Reading a minibinder interface on an OmpR-like response regulator

A tyrosine, set beside a phenylalanine in one of the target's helices, is the landmark of this site. The target is an OmpR-like response regulator from Malacoplasma, possibly just one domain of it, and the binder is a 63-residue minibinder. All structures and binding effects here are computed predictions rather than measurements.

Target sequence: MKTNILFIYDISKTLDAIKLELDSELFVIDACNDFDTAKEKLSVLKYDIVILSYDNDNFNDAIAMIQLVRSKSVLIDIIAYSHFYNLENILNIYKAGSNDFILAPIEPKILKAKILSMSRKYEVLNSKYFNNIVKYGDFVVDRDANIVFLKNTQVDFTKKEYRIIRYLMKANGTPVSKAELQKAIWGYEDEKSKIVEVTISQIKKKLNNKYLKTVLKEGYILESK

Starting binder: MKVFLVKYIEGDKVYTFMAEVEDGKMKLSGKAAKNLSEEVRKELFQLAERELNPEAILLLRLN

In silico complex, binder last:
Amino acid sequence: MKTNILFIYDISKTLDAIKLELDSELFVIDACNDFDTAKEKLSVLKYDIVILSYDNDNFNDAIAMIQLVRSKSVLIDIIAYSHFYNLENILNIYKAGSNDFILAPIEPKILKAKILSMSRKYEVLNSKYFNNIVKYGDFVVDRDANIVFLKNTQVDFTKKEYRIIRYLMKANGTPVSKAELQKAIWGYEDEKSKIVEVTISQIKKKLNNKYLKTVLKEGYILESK
Amino acid sequence: MKVFLVKYIEGDKVYTFMAEVEDGKMKLSGKAAKNLSEEVRKELFQLAERELNPEAILLLRLN
Repeated sequence: MKTNILFIYDISKTLDAIKLELDSELFVIDACNDFDTAKEKLSVLKYDIVILSYDNDNFNDAIAMIQLVRSKSVLIDIIAYSHFYNLENILNIYKAGSNDFILAPIEPKILKAKILSMSRKYEVLNSKYFNNIVKYGDFVVDRDANIVFLKNTQVDFTKKEYRIIRYLMKANGTPVSKAELQKAIWGYEDEKSKIVEVTISQIKKKLNNKYLKTVLKEGYILESK
Repeated sequence: MKVFLVKYIEGDKVYTFMAEVEDGKMKLSGKAAKNLSEEVRKELFQLAERELNPEAILLLRLN
């Protein structure tokens, strides 16, 4: 789950700097240059944090925007920033529903820290629902449910088949021998047993004879694509 | 086209399936998606339409 951020009216080009600081795996940054476009985006898209700037010419519009955002949700975090220090205006920014005010120029590392602080509530969601999702090229694996999707379609594996798939994914394209698979998955080695070959054949059928390859004299590879 | 892994939360149980959204239509894949009510499907579609990241993981009925 990513934190969605809307930047409105970037008077100090802070957007470019914060894009360099924020991890794109954790944050989605959207932007617009006027409050009318911002109203439209807020009506149709989900945002968790709204960051807006103002100057002398648009302070009242900034107040109206903050009020609009707050009217949609008490949970959205709002940061206002400006080059202008005016105590009455800053107090009105907070009264309108902003969580914070920053006097520009903004240090990007400080803005990052504020964003991370506001996004802490999403850390709990990540640990509960997302930490056990593995992406391996065309494969998506849910380790909590032991479910495998290939190109967005669920593939039904037996418990042993699933364990082989996961083992080969962890090997990440390095061949894994029959003996190693037998020991890791079944807990014993028996050169006379064909259980590994049978199980691999069953997996290959479920993968339409793609991805899973036999490498002569080395063992098995699961290709990601 | 947007492709989502969906975590459908029902009490203490969490179900996992895939949703593909393109041109105002949604296609579901996975065993847990087979018997979703119309109400849940509509809720999922609205959640998917609002999502900015086209490859996000969606939490359906998180509460």

At the start, binder I9, L59 and L62 gather around that tyrosine, target Y129. Binder T16 and M18 lie against target F149, while K7 forms a salt bridge with target D142. Each mutant is made from the incumbent, the best design so far, and compared with it. Mutations are always in the binder.

What happens with I9->A in strand 1, E20->S in strand 2, E55->N in a loop and L59->R in strand 4?

Prediction: The calculation disfavors this mutant. Alanine loses the contact of I9 with target Y129, and serine loses the hydrogen bond of E20 to target N152. L59 lay against target L125, Y129 and F130, but arginine keeps only F130. Position 55 grazes target K135 either way. Thinner coverage of the hydrophobic helix face is a plausible cost, though no mutation is tested alone.

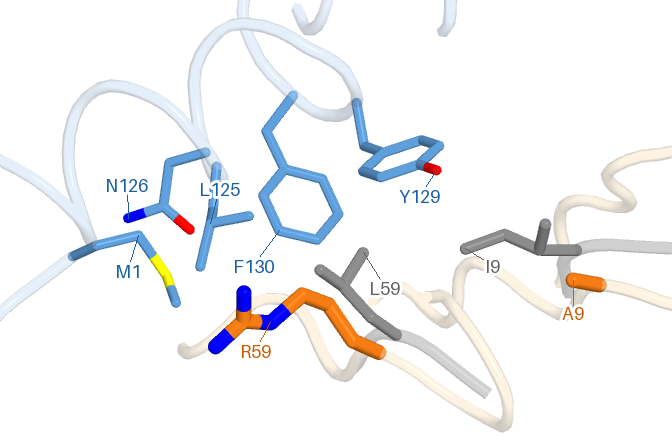
L59->R and I9->A near target L125, Y129 and F130, with old side chains gray, new ones orange and target residues blue. Only one of the repeated predictions is pictured each time, with dashes for its possible hydrogen bonds; only those that persist from model to model count as bonds in the text.

How does the binder fare with the loop mutations L52->A and E55->F?

Prediction: The pair is favored and becomes the incumbent. Alanine gives up the contacts of L52 with target N4, V28, L45 and Y47, while F55, like the glutamate, only brushes target K135. The binder shifts, however: K7 gains target Y129 and F130 and L58 gains Y129, as I57 leaves F130 and I133. Any benefit may come from this reseating, since the mutated residues' own contacts do not explain it.

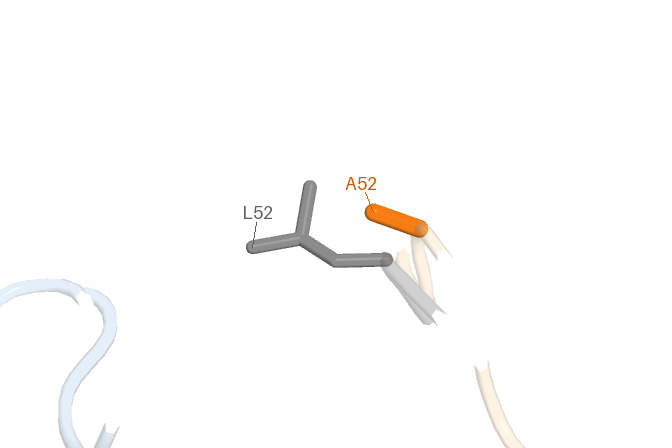
L52->A, with the old binder laid onto the new pose and no target residue near enough to draw.

What follows from T16->I in strand 2, S29->Y in strand 3, F55->Q in a loop and L58->M in strand 4?

Prediction: This mutant is strongly disfavored, and it cannot be placed reliably on the target. In the incumbent, T16 hydrogen-bonds to target D142, S29 to the backbone of target N152 and Q154, and L58 covers target L125, Y129 and F130. Isoleucine has no hydroxyl and tyrosine carries its own much farther out, so lost hydrogen bonds are one possible cause.

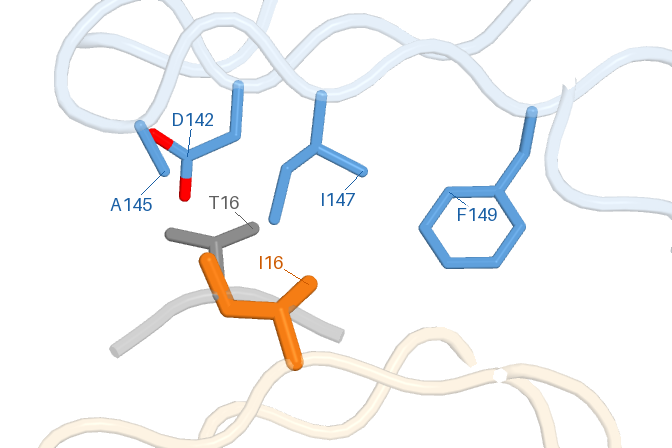
T16->I beside target D142, I147 and F149.

What do M18->D in strand 2 and G30->R in a loop do?

Prediction: The calculation heavily disfavors them, again leaving no trustworthy pose. M18 rested on target F149 and N152, and G30 lay just within reach of target F149 and Q154. A carboxylate is a poor partner for an aromatic face, and arginine needs far more room than glycine. Either could be responsible.

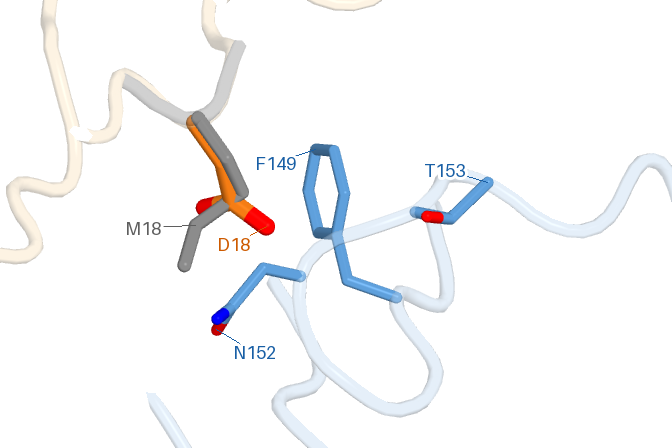
M18->D near target F149, N152 and T153, with the mutant laid onto the earlier design's pose.

What comes of F17->Y and M18->K in strand 2, with L60->W in strand 4 and L62->I in a loop?

Prediction: The set is disfavored by a wide margin. Position 17 loses its faint touch on target F149, and K18 keeps F149 but loses target N152. In a shifted pose, position 60 trades target L75 for F130, I133 and K135, and position 62 leaves target V74 and L75. Binder T16 loses target D142 and F149. The tryptophan's new contacts apparently cannot offset the disturbance along strand 2.

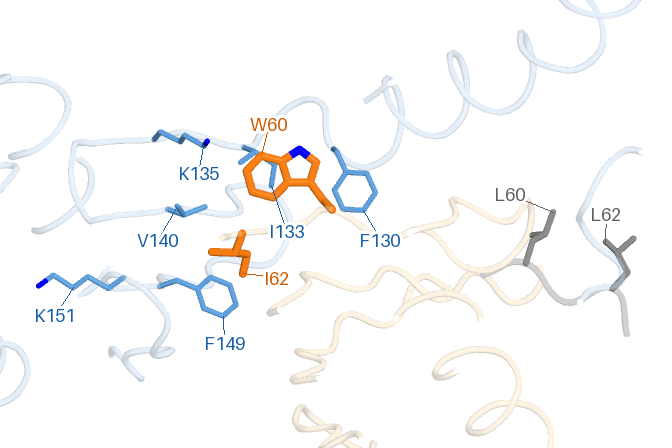
L60->W and L62->I near target F130, I133, K135 and V140, with the old binder laid onto the new pose.

How do S29->N in strand 3, K31->R in helix 1, L47->Q in helix 2 and F55->E in a loop compare?

Prediction: They are disfavored by the calculation. N29 keeps the hydrogen bond to the backbone of target N152 but drops the one to Q154. R31 preserves the lysine's salt bridge with target D156, glutamine loses the contact of L47 with target K46, and position 55 stays marginal. As the binder moves, K7 leaves target F130 and L58 leaves Y129, which may undo part of the earlier gain.

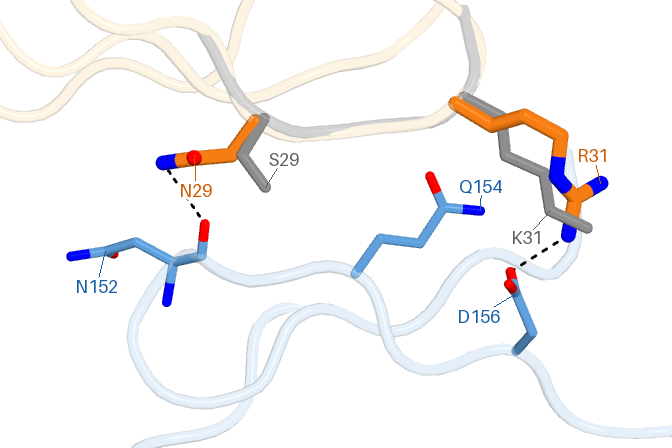
S29->N and K31->R beside target N152, Q154 and D156, with the old binder laid onto the new pose.

What is the effect of V3->K in strand 1 and L60->V in strand 4?

Prediction: The calculation disfavors the pair sharply. Position 3 still touches target N152 and position 60 still touches target L75, so the contacts do not account for the result.

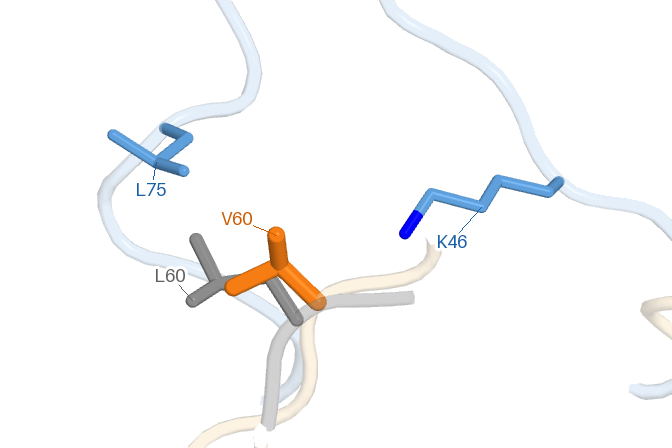
L60->V near target K46 and L75.

What happens with M18->I in strand 2 and P54->S in a loop?

Prediction: This mutant is favored and takes over as incumbent. I18 keeps the methionine's contacts with target F149 and N152, and S54 reaches target K46, where proline had no lasting partner. Isoleucine is hydrophobic and well suited to a strand, while serine frees the loop backbone. Both could help, and their shares are unknown.

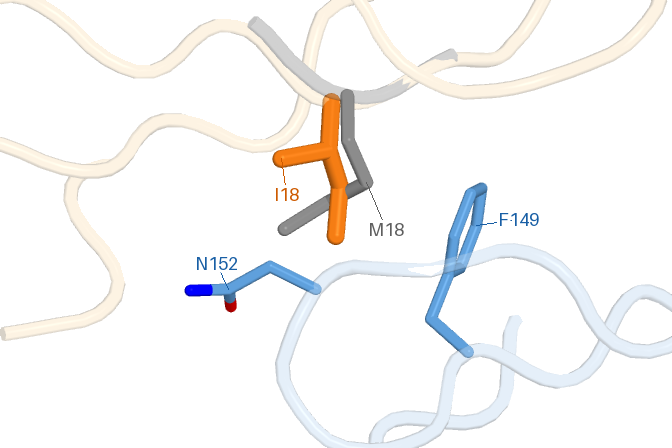
M18->I beside target F149 and N152.

How does the binder respond to F17->Q in strand 2 and E51->M in a loop?

Prediction: Strongly disfavored, this mutant yields no dependable placement. F17 only skimmed target F149, and E51 made a backbone hydrogen bond with target K2, which methionine could in principle keep. Those contacts explain little. Perhaps the phenylalanine supports the binder's own fold, or the negative charge matters near K2.

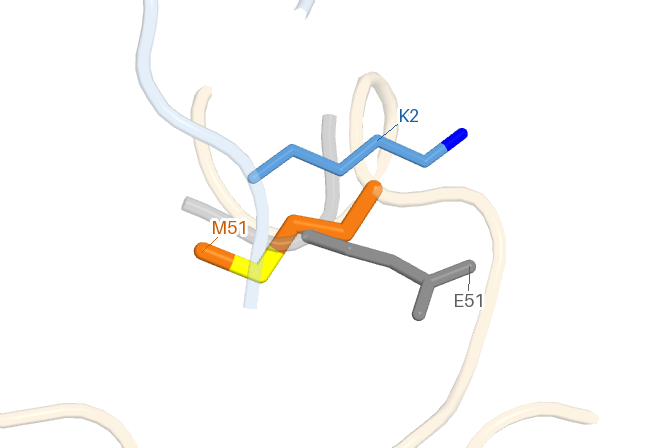
E51->M near target K2, with the mutant laid onto the earlier design's pose.

What follows from K31->R in helix 1, N53->S and A56->D in a loop, and L60->K in strand 4?

Prediction: The calculation favors the set, and all four mutations pass into the new incumbent. S53 stays against target M1 and exchanges the asparagine's hydrogen bond to target N126 for bonds with the backbone of K2 and, through its own backbone, with N4. D56 forms a salt bridge with target K46, where alanine had no steady contact. R31 retains its links to target Q154 and D156. Position 60, which in the preceding incumbent touched target F130 and I133, keeps only F130. The loop's new polar pairings are a likely source of the gain.

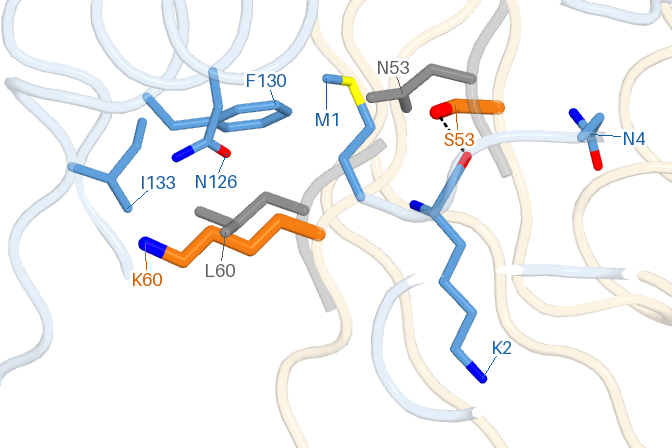
N53->S and L60->K among target M1, K2, N4, N126, F130 and I133.

What do S53->F in a loop and L58->K in strand 4 bring?

Prediction: The calculation has no clear preference, so the incumbent stays. F53 loses the serine's hydrogen bonds to target K2 but adds contacts with Y122 and N126, while binder E51 picks up a backbone bond to K2. K58 gives up target M1 and L125, gains N126 and keeps Y129 and F130, probably through its long aliphatic stem. Gains and losses may roughly cancel.

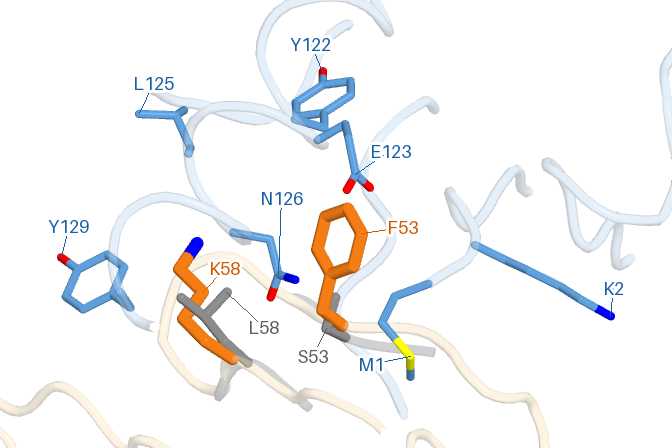
S53->F and L58->K near target M1, K2, Y122, L125, N126 and Y129.

What comes of R31->Q in helix 1 and R50->T in helix 2?

Prediction: The two are disfavored. Glutamine replaces the salt bridge to target D156 with a hydrogen bond. R50 hydrogen-bonded to target N4 and stretched across V28, L45 and Y47, whereas threonine hardly reaches L45. Binder S53 also loses backbone bonds to target K2 and N4, and T16 its bond to D142. Arginine's length and charge may matter at either position.

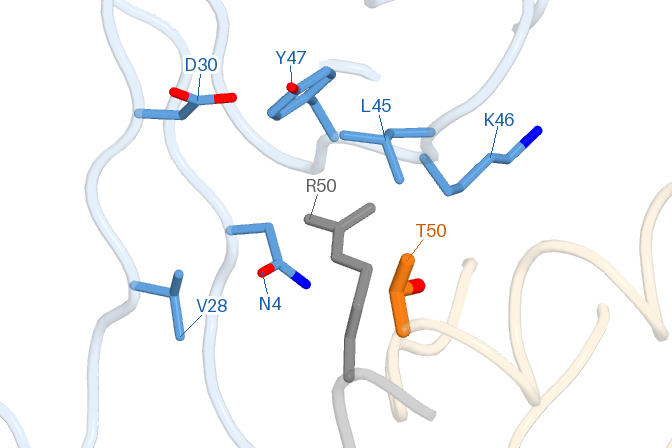
R50->T near target N4, V28, L45 and Y47.

How does the binder fare with A52->P in a loop and K60->L in strand 4?

Prediction: By the calculation, this mutant is heavily disfavored. Position 52 leaves target V28 and merely brushes K2, and position 60 leaves target F130 for a slight touch on L75. The binder shifts, and S53 loses target M1 and its backbone pairing with K2. Earlier incumbents carried leucine at 60, so suspicion falls on proline restricting the loop, though it is not tested alone.

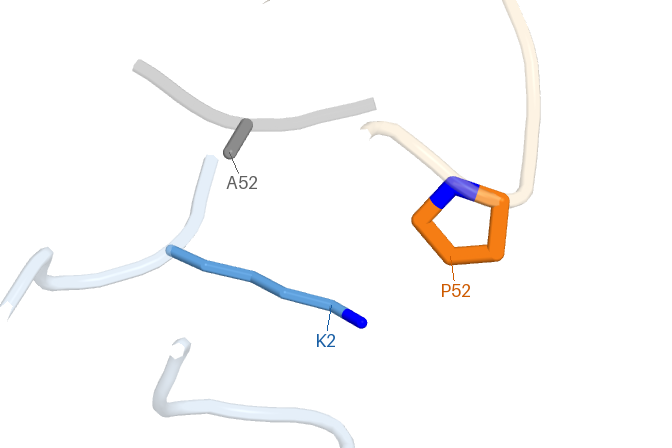
A52->P near target K2, with the old binder laid onto the new pose.

What is the effect of V14->W in strand 2, G30->H in a loop, R31->Y in helix 1 and R50->S in helix 2?

Prediction: The combination is disfavored, and by a large amount. W14 keeps the valine's contact with target Y129 and adds D144 and A145, but H30 and S50 have no steady partners. Y31 loses the arginine's bonds to target Q154 and D156, and binder S29 loses its bond to target N152. Both arginines are again gone, consistent with their serving as anchors.

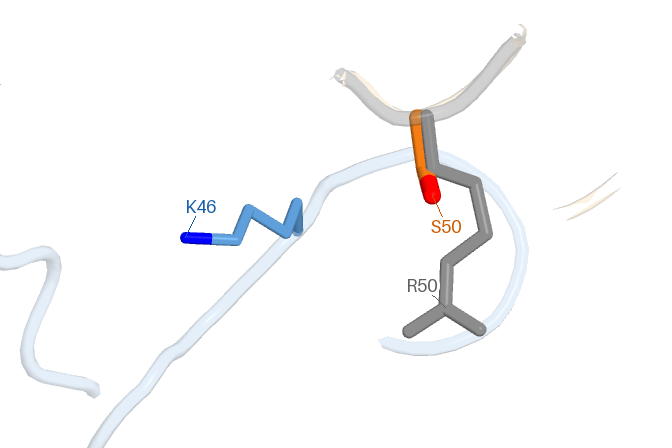
R50->S near target K46, with the old binder laid onto the new pose.

What happens with E51->W in a loop and L59->A in strand 4?

Prediction: The calculation disfavors this mutant. W51 lies against target K2 and makes a backbone hydrogen bond to it, but cannot keep the glutamate's salt bridge. L59 only grazed target M1 and F130, and alanine rests on M1. Elsewhere, binder S54 loses target K46 and L58 loses M1. The missing charge pair may contribute.

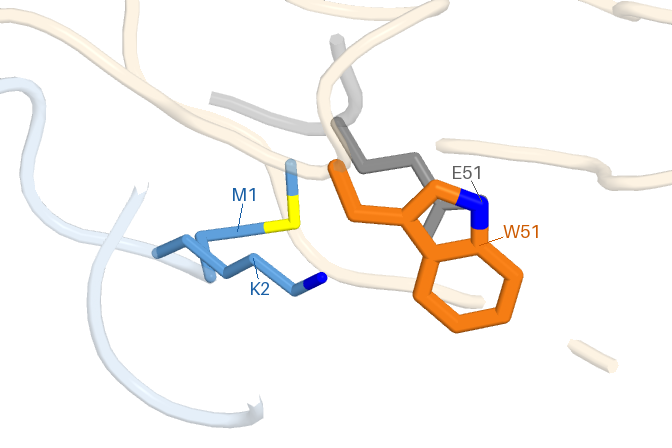
E51->W beside target M1 and K2.

The best design overall carries M18->I, K31->R, L52->A, N53->S, P54->S, E55->F, A56->D and L60->K. The calculation strongly favors it over the start, and its predicted interface is confident.

Final binder: MKVFLVKYIEGDKVYTFIAEVEDGKMKLSGRAAKNLSEEVRKELFQLAEREASSFDILLKRLN

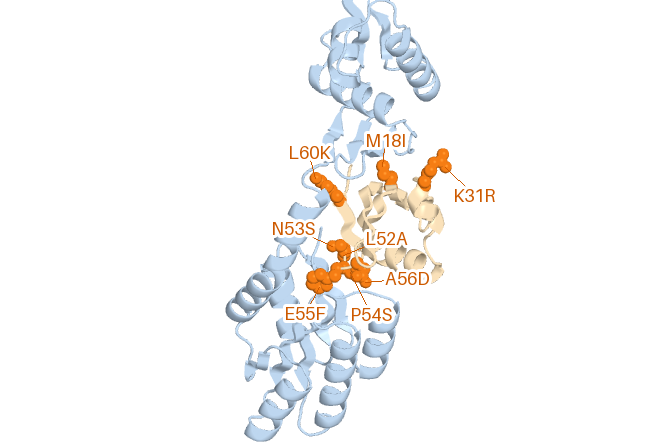
The final complex, with the target pale blue, the binder pale orange and side chains that differ from the start as orange spheres.

What this target wants is inferred from mutations made in groups. The predictions favor nonpolar surface around target Y129 and F130, supplied by binder L5, I9, V14, L58 and the stems of K7 and K60. In the final model, F55 also rests against target L75, K121 and Y122. Near target F149, they favor a hydrophobic residue at binder position 18, with T16 and K7 pairing with target D142, and E20 and S29 hydrogen-bonding to target N152.

They also favor complementary charges: a long basic residue at 31 for target D156, and acidic residues at 51 and 56 for target K2 and K46. Arginine at 50 spans target N4, V28, L45 and Y47, and alanine suits position 52. Serine at 53 pairs with the start of the target chain, although phenylalanine is tolerated there alongside K58. The predictions advise against a charge at 18, bulk at 30, a short side chain at 50, proline at 52, and giving up the charges at 31 and 51.